# Shaping a nanobody against an ArsR-type protein

The target was an HTH arsR-type domain-containing protein from Actinomycetes.

Target sequence: MLRTPTDETRLRILAWLKEPPAAADGVTADAVAERFSLPRPVAVTHLRLLEATGMLRTSRSAGRVRYHRDDVRIAEVARMFEKGW

Starting nanobody, numbered sequentially along the chain: QVQLVESGGGLVQAGGSLRLSCAASERTDDILIVGWFRQAPGKEREFVAAILLLLGLTDYADSVKGRFTISRDNNKNTISLQMNSLKPEDTAVYYCAAKSKISSPRRPEEYDHWGQGTQVTVSS

Predicted structure:
Amino acid sequence: MLRTPTDETRLRILAWLKEPPAAADGVTADAVAERFSLPRPVAVTHLRLLEATGMLRTSRSAGRVRYHRDDVRIAEVARMFEKGW
Amino acid sequence: QVQLVESGGGLVQAGGSLRLSCAASERTDDILIVGWFRQAPGKEREFVAAILLLLGLTDYADSVKGRFTISRDNNKNTISLQMNSLKPEDTAVYYCAAKSKISSPRRPEEYDHWGQGTQVTVSS
């Protein structure tokens, strides 16, 4: 299955968000940029795309936006594109 | 608005290959899924393959698995369908379709934009 580097990065972000403490607390765009060595605007673009599709949810706390995995939505999408349905 | 244009169809001998392309008239960040469908004379339109652009995840009809590959070209507005090991049963008009909602890739009624179709004919 052929994937571009951009697609792989978004999959890696989703995988990282399964791990504590990110799984419990969510992550900021700065944390993603730091974790994946990305310019901050690039990290924001990835996160906004994932949020727009429902795979991430946002919350605001102390003036910061945090992105959280929506595991139910991610599972729904994975099932739609899995072999055999 | 968005217009889809297929290219690459034609006549090919069984066992041969063709590469179809689907181009959009403009960039559109709100398209999330691109699919290929086909319709042979006297048959219902059937799902062939789809790609979720956000993650590069793909889905294939059982009849084409291992022979067809859907991919996004370096040009972000172009989606290709590489068709190998073609059989006469693959003869059909092939349609590119796109939608901006993540839902089942296999239901044609859920796609918002359609190309005009390109004929693929596979001779014995």
């Amino acid at each position: 299955m052929l994937r571009t580097p951009t697609d792989e990065t978004r999959l890696r972000i989703l995988a990282w968000l399964k791990e504590p403490p990110a799984a419990a607390d969510g992550v900021t765009a700065d944390a993603v940029a730091e974790r994946f060595s990305l310019p901050r605007p690039v990290a924001v673009t990835h996160l906004r795309l994932l949020e727009a599709t429902g795979m991430l949810r946002t919350s605001r706390s102390a003036g910061r936006v945090r992105y959280h995995r929506d595991d139910v939505r991610i599972a729904e999408v994975a099932r739609m594109f899995e072999k055999g349905w | 608005q968005v217009q889809l244009v297929e290219s690459g169809g034609g006549l090919v001998q069984a066992g041969g290959s063709l590469r179809l392309s689907c181009a959009a008239s403009e960039r559109t960040d709100d398209i999330l899924i691109v699919g290929w469908f086909r319709q042979a004379p006297g048959k219902e339109r059937e799902f062939v393959a789809a790609i979720l652009l956000l993650l590069g995840l793909t889905d294939y009809a059982d009849s084409v698995k291992g022979r067809f590959t859907i991919s996004r070209d370096n040009n972000k507005n172009t989606i290709s369908l590489q068709m190998n090991s073609l059989k006469p049963e693959d003869t059909a008009v092939y349609y590119c379709a796109a939608k901006s909602k993540i839902s089942s890739p296999r239901r044609p009624e859920e796609y918002d934009h359609w190309g005009q179709g390109t004929q693929v004919t596979v001779s014995s």

Every structure and binding outcome here was predicted from a model of the interface, not measured.

## CDR3 and the CDR2 leucines

The first variant made two substitutions in the binder's CDR3 loop, I102K and R106F. Ile102 had rested against the target's Thr53 and Val77, while Arg106 had no consistent partner. Predicted binding was far weaker, and the variant could not be placed reliably on the target. A charged lysine may have been a poor match for that largely nonpolar spot, though R106F could also have contributed. The starting design remained the parent.

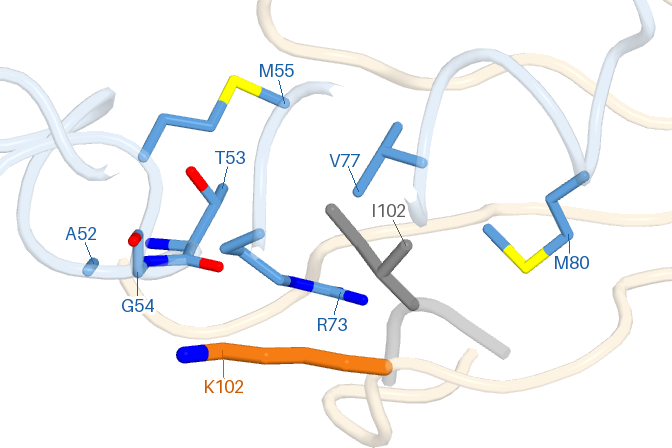
I102K near the target's Thr53 and Val77, with the old side chain in gray, the new one in orange and target residues in blue. Here and below, any dashes link polar atoms that lie close in one sampled model; a bond that most other predictions lack is treated as absent in the text.

Next came L55Y in CDR2 and P105V in CDR3. Leu55 had nestled among the target's Arg10, Leu11, Leu14 and Met55, and Pro105 had lain against its Met80 and Phe81. This variant was predicted to bind far worse, with no dependable bound arrangement. Tyrosine may have been too bulky for the leucine's place, or losing proline may have loosened CDR3.

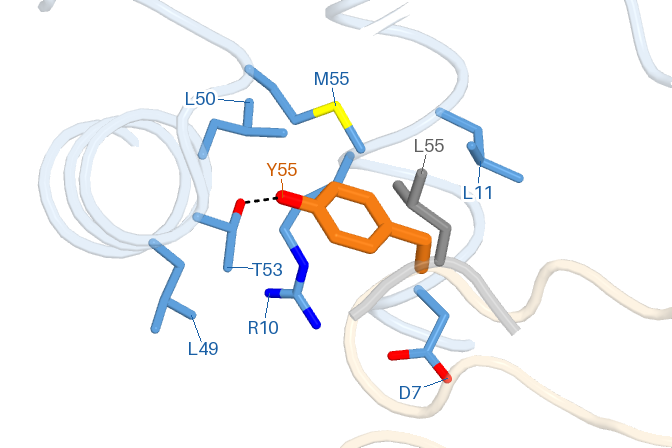
L55Y among the target's Arg10, Leu11 and Met55.

L54F and L55N changed neighboring CDR2 leucines. Leu54 had made a backbone hydrogen bond with the target's Arg10 and also touched its Leu49, Leu50, Thr53 and Met55, next to the patch held by Leu55. Predicted affinity was far lower. No convincing complex emerged, but an aromatic ring could have crowded one site while a polar asparagine left the other's hydrophobic surface poorly covered.

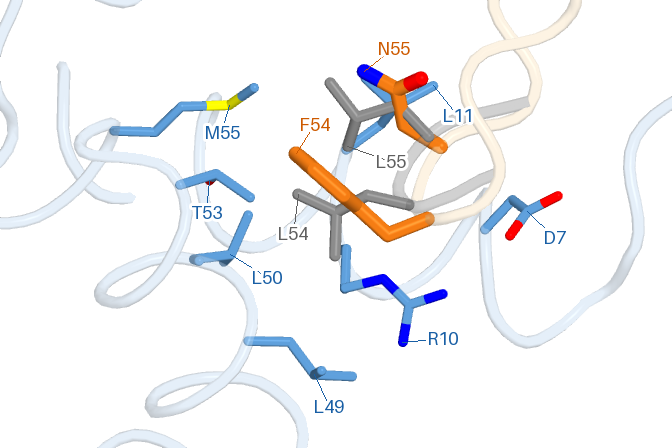
L54F and L55N laid onto the parent's pose, near the target's Arg10, Leu11, Leu50 and Thr53.

Another variant combined T28S, L52M, L54V and S104E. Leu52 had leaned on the target's Phe81, and Leu54 on the patch around its Arg10 and Leu50. Ser104 had only grazed the target's Met80, and Thr28 in CDR1 had no lasting contact. The set was predicted to strengthen binding and became the parent.

Met52 still met Phe81. The shorter Val54 kept the backbone hydrogen bond with Arg10, although its packing narrowed to the target's Thr53. Ser28 and Glu104 were no more engaged than the residues they replaced. These contacts did not explain the gain, and no single substitution could claim it.

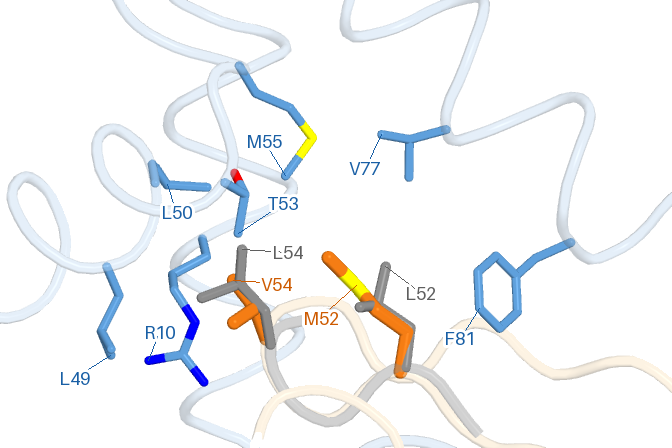
L54V and L52M beside the target's Arg10, Thr53 and Phe81.

M52K, V54L, G56W and I102Y were then tried together. Met52 had touched the target's Phe81, and Val54 its Arg10 and Thr53. Gly56 had skimmed its Leu2, Arg3 and Asp7, while Ile102 had lain against its Thr53, Arg73, Val77 and Met80. The combination was predicted to weaken binding greatly and gave no trustworthy placement. Putting a charge beside Phe81 while enlarging three other residues plausibly asked too much of the interface.

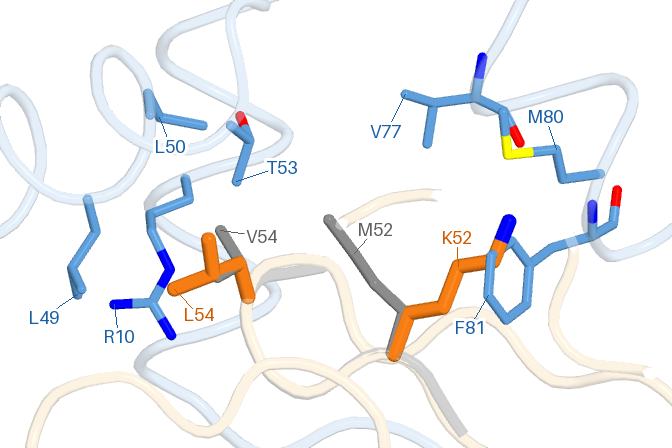
V54L and M52K laid onto the parent's pose, near the target's Arg10, Thr53 and Phe81.

## CDR2 between the target's Asp7 and Phe81

L57S altered a single CDR2 leucine that had rested on the target's Phe81. Predicted binding was weaker. Ser57 still reached Phe81 and also touched the target's Trp85, while the binder's Met52 picked up Val77 and Trp85. Having more neighbors did not help, perhaps because a small, polar serine covers an aromatic ring less effectively than leucine does.

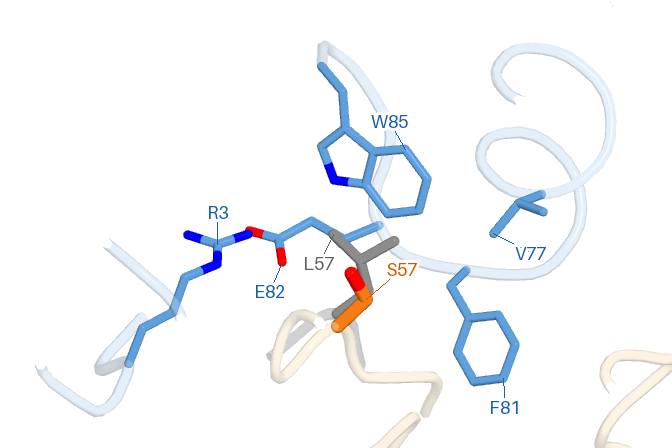
L57S next to the target's Phe81 and Trp85.

A broader change to CDR2 brought in L53Y, L55V, G56Q and L57I. Leu53 and Gly56 had made only glancing contact around the target's Asp7, whereas Leu55 had sat against its Leu11 and Leu14, and Leu57 against its Phe81. Predicted affinity fell sharply, and the binding geometry was left uncertain. Valine and isoleucine branch close to the backbone, so they may have fitted poorly despite being hydrophobic, though the other two substitutions could have mattered as much.

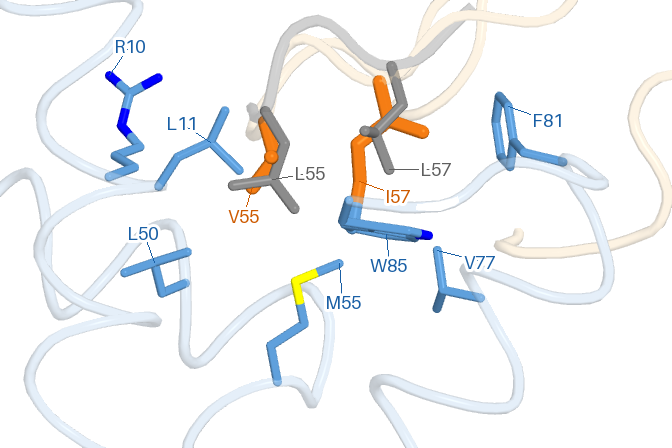
L55V and L57I near the target's Arg10, Leu11, Met55 and Phe81.

M52L restored the starting leucine where methionine had been touching the target's Phe81. Predicted binding was essentially unchanged, and the parent kept Met52. Leucine made the same contact, suggesting that either nonpolar side chain served here and that the earlier four-part gain owed little to L52M.

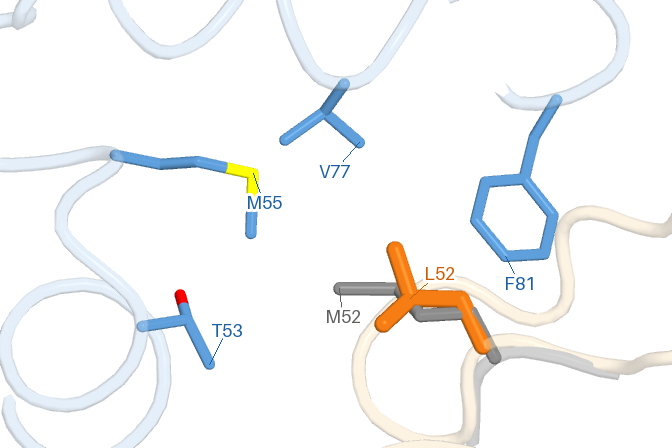
M52L beside the target's Val77 and Phe81.

L53D replaced a binder leucine that had only brushed the target's Asp7 and Arg10. The variant was predicted to bind worse. The new aspartate lay close to Asp7, and the nanobody shifted: Val54 came away from the target's Thr53, and Leu55 from its Arg10 and Leu11, although Leu57 gained its Val77. Repulsion between the two carboxylates was the likely cause, letting a peripheral residue disturb packing at the center.

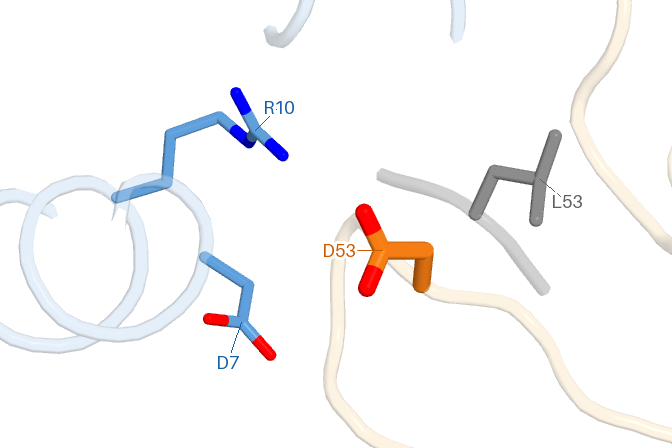
L53D with the target's Asp7 and Arg10.

G56L and S103A also involved lightly engaged positions, with Gly56 near the target's Leu2, Arg3 and Asp7, and Ser103 at the edge of its Met80. Predicted affinity was lower. Leu56 pressed against Asp7, while Ala103 stayed marginal. A greasy side chain may have kept water from the aspartate, or the loop may have needed glycine's backbone freedom, but an effect of S103A could not be excluded.

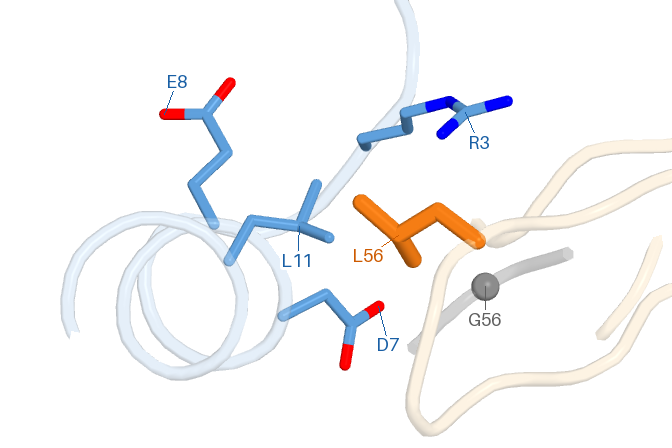
G56L near the target's Arg3, Asp7 and Leu11.

L55M was paired with I102T. The binder's Leu55 had contacted Arg10, Leu11, Leu14 and Met55 on the target, and Ile102 had spanned the target's Thr53, Arg73, Val77 and Met80. Together they were predicted to weaken binding severely, leaving no reliable complex to inspect. Flexible, unbranched methionine may have filled the leucine's site poorly, though this variant alone could not separate the two substitutions.

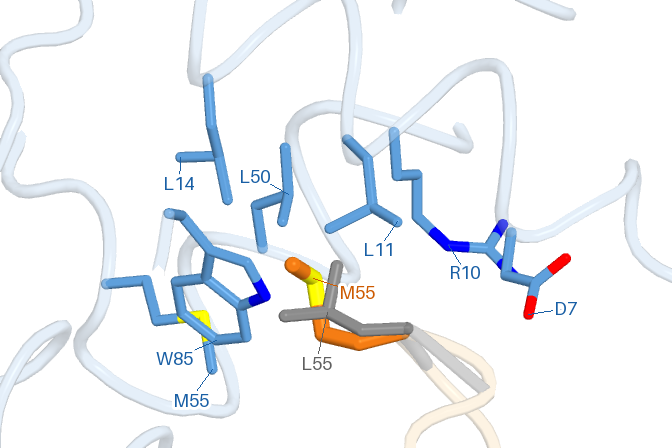
L55M among the target's Arg10, Leu11, Leu14 and Met55.

L57R and D59M changed two CDR2 residues that had both bordered the target's Phe81. Predicted binding was weaker than the parent's. Arg57 kept Phe81, reached the target's Lys83 and Trp85, and hydrogen-bonded to its Gly84 backbone. Met59 touched Phe81 and the adjacent Glu82, and the binder's Leu32 and Met52 gained contacts too. The added contacts did not account for the loss, although partly burying a charged arginine may have carried a cost.

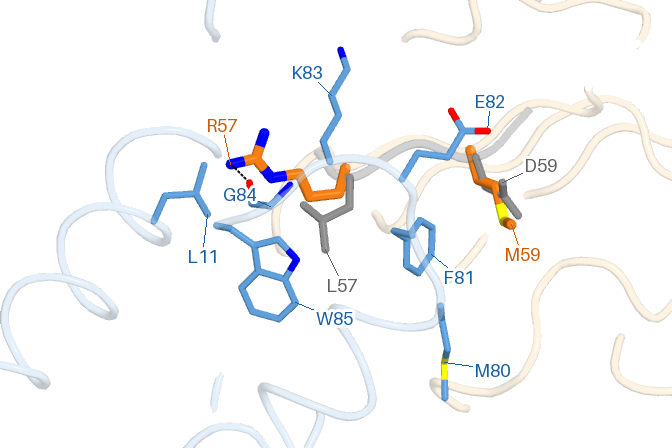
L57R and D59M along the target's Phe81, Glu82, Lys83, Gly84 and Trp85.

## CDR1 and CDR3 around the target's Thr53

The next variant carried L32Q in CDR1 and K99M in CDR3. Leu32 had just reached the target's Thr53, and Lys99 had no regular contact. This pair was predicted to bind better, and both substitutions passed into the parent.

Gln32 lightly touched the target's Ala52 and Thr53, while Met99 stayed out of the interface. Elsewhere, Met52 gained the target's Val77 and Val54 its Leu50. Polar glutamine may have suited the exposed rim, or the loops may have settled differently, but neither substitution was tested alone.

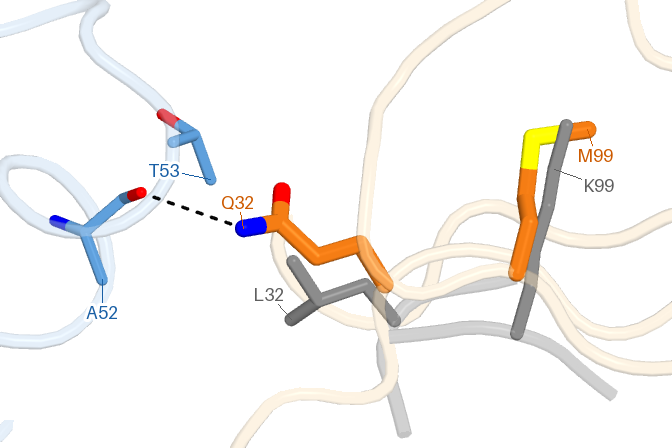
L32Q and K99M, with the target's Ala52 and Thr53.

Q32Y, G56V, L57R and I102F followed. In the new parent, Gln32 had grazed the target's Ala52 and Thr53, and Gly56 its Arg3 and Asp7. Leu57 had rested on its Phe81 and Trp85, and Ile102 on its Thr53. Predicted affinity was much lower.

All four new residues found target partners: Tyr32 met Ala52, Val56 met Asp7 and Leu11, Arg57 kept Phe81 and Trp85, and Phe102 met Thr53 and Arg73. The contacts revealed no clear culprit, although replacing Gly56, placing arginine at 57 and placing a ring at 102 had each featured in earlier losses.

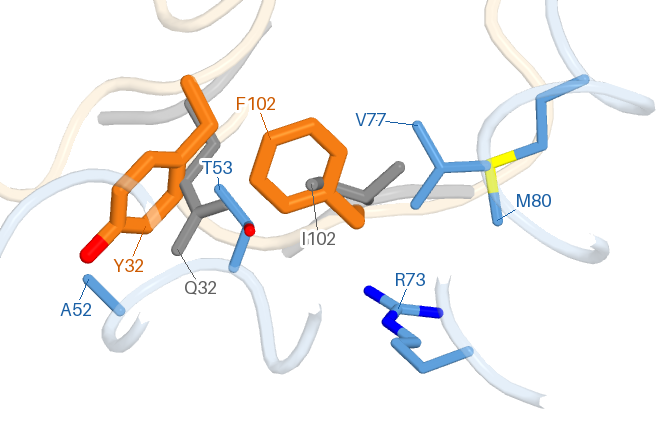
I102F and Q32Y near the target's Ala52, Thr53 and Arg73.

I102T was then made alone, replacing the isoleucine that had leaned on the target's Thr53. Predicted binding was stronger, and this variant became the parent. Thr102 formed a backbone hydrogen bond with the target's Arg73 and sat against its Val77. Threonine is branched like isoleucine but smaller and more polar, which may have let CDR3 settle closer to the arginine. The result also pointed to L55M as the likelier problem in the earlier pairing, although the parent had since changed.

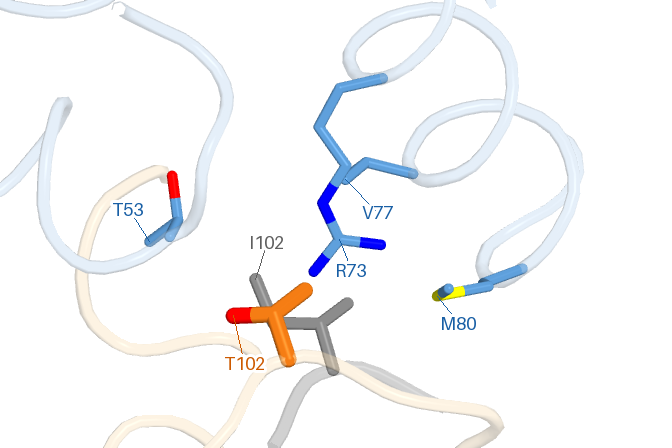
I102T beside the target's Thr53, Arg73 and Val77.

G56N came with the reversal T102I. Gly56 had made faint contact with the target's Met1 and Asp7, while Thr102 had engaged its Arg73 and Val77. The variant was predicted to bind worse. Asn56 gained a hydrogen bond to Asp7, but Ile102 returned to the target's Thr53 without the Arg73 bond. The binder's Gln32 also lost its packing against Thr53 and a hydrogen bond to the target's Ala52 backbone. Giving up threonine could explain the decline, so the effect of Asn56 itself remained unclear.

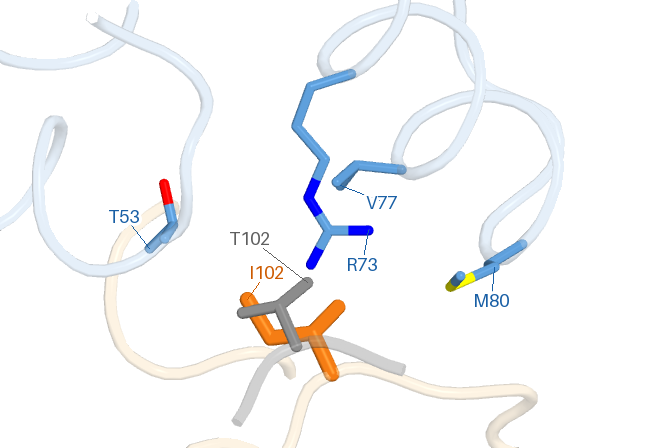
T102I near the target's Thr53, Arg73 and Val77.

## The patch around the target's Leu11 and Leu14

L55F changed only the binder leucine that had been surrounded by the target's Arg10, Leu11, Leu14, Met55 and Trp85. It was predicted to weaken binding greatly. Phe55 kept most of those neighbors but exchanged Trp85 for Leu50, and the binder's Met52 lost touch with the target's Met55. Both side chains are hydrophobic, so shape was the likely issue: a broad, rigid ring may not fit where leucine's forked tip does. That reading agreed with every other variant at this position.

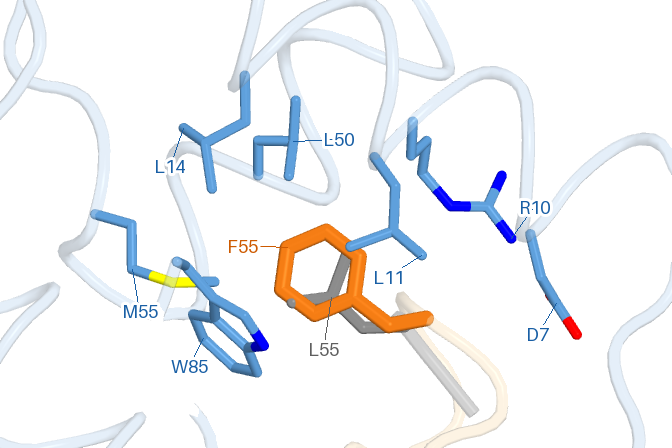
L55F among the target's Leu11, Leu14, Leu50, Met55 and Trp85.

## The interface as a whole

The best design carried T28S, L32Q, L52M, L54V, K99M, I102T and S104E. It was predicted to bind far better than the starting nanobody, with moderate confidence in the modeled interface.

Final nanobody: QVQLVESGGGLVQAGGSLRLSCAASERSDDIQIVGWFRQAPGKEREFVAAIMLVLGLTDYADSVKGRFTISRDNNKNTISLQMNSLKPEDTAVYYCAAMSKTSEPRRPEEYDHWGQGTQVTVSS

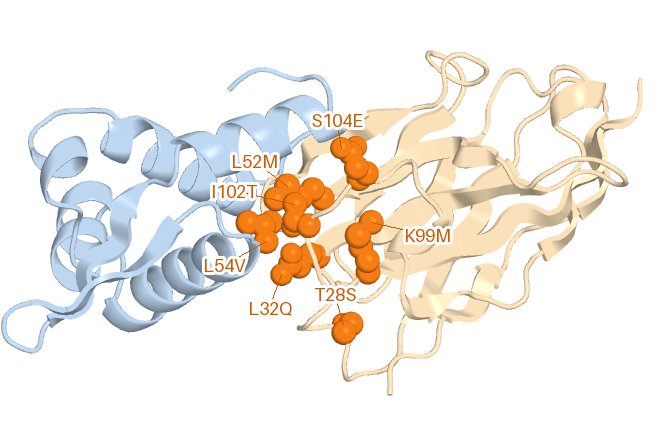
The final complex, with the target in pale blue, the binder in pale orange and side chains that differ from the start as orange spheres.

The predictions favored a hydrophobic center built on CDR2. Binder position 55 did best as leucine, set against the target's Arg10, Leu11, Leu14, Met55 and Trp85. Beside it, valine or leucine at 54 supplied aliphatic packing and a backbone hydrogen bond with Arg10. The target's Phe81 was enclosed by the binder's Ile33, Met52, Leu57, Asp59 and Pro105, with methionine and leucine about equal at 52 and leucine preferred at 57.

Around that center, the favored design used polar side chains. A small threonine at 102 engaged the target's Arg73 and Val77, and was the only substitution to raise predicted affinity by itself. In the final model, Gln32 hydrogen-bonded to the target's Ala52 backbone and Glu104 formed a salt bridge with its Arg79, though neither contribution was isolated.

The clearest things to avoid in the binder were phenylalanine at 55, serine at 57 and a negative charge at 53, beside the target's Asp7. Combined variants also argued, less directly, against replacing Gly56, putting a positive charge at 52 or 57, and using lysine or an aromatic ring at 102. Extra contacts repeatedly came with weaker predicted binding, so the models appeared to reward side chains whose shape and polarity matched their site over those that simply reached more of the target.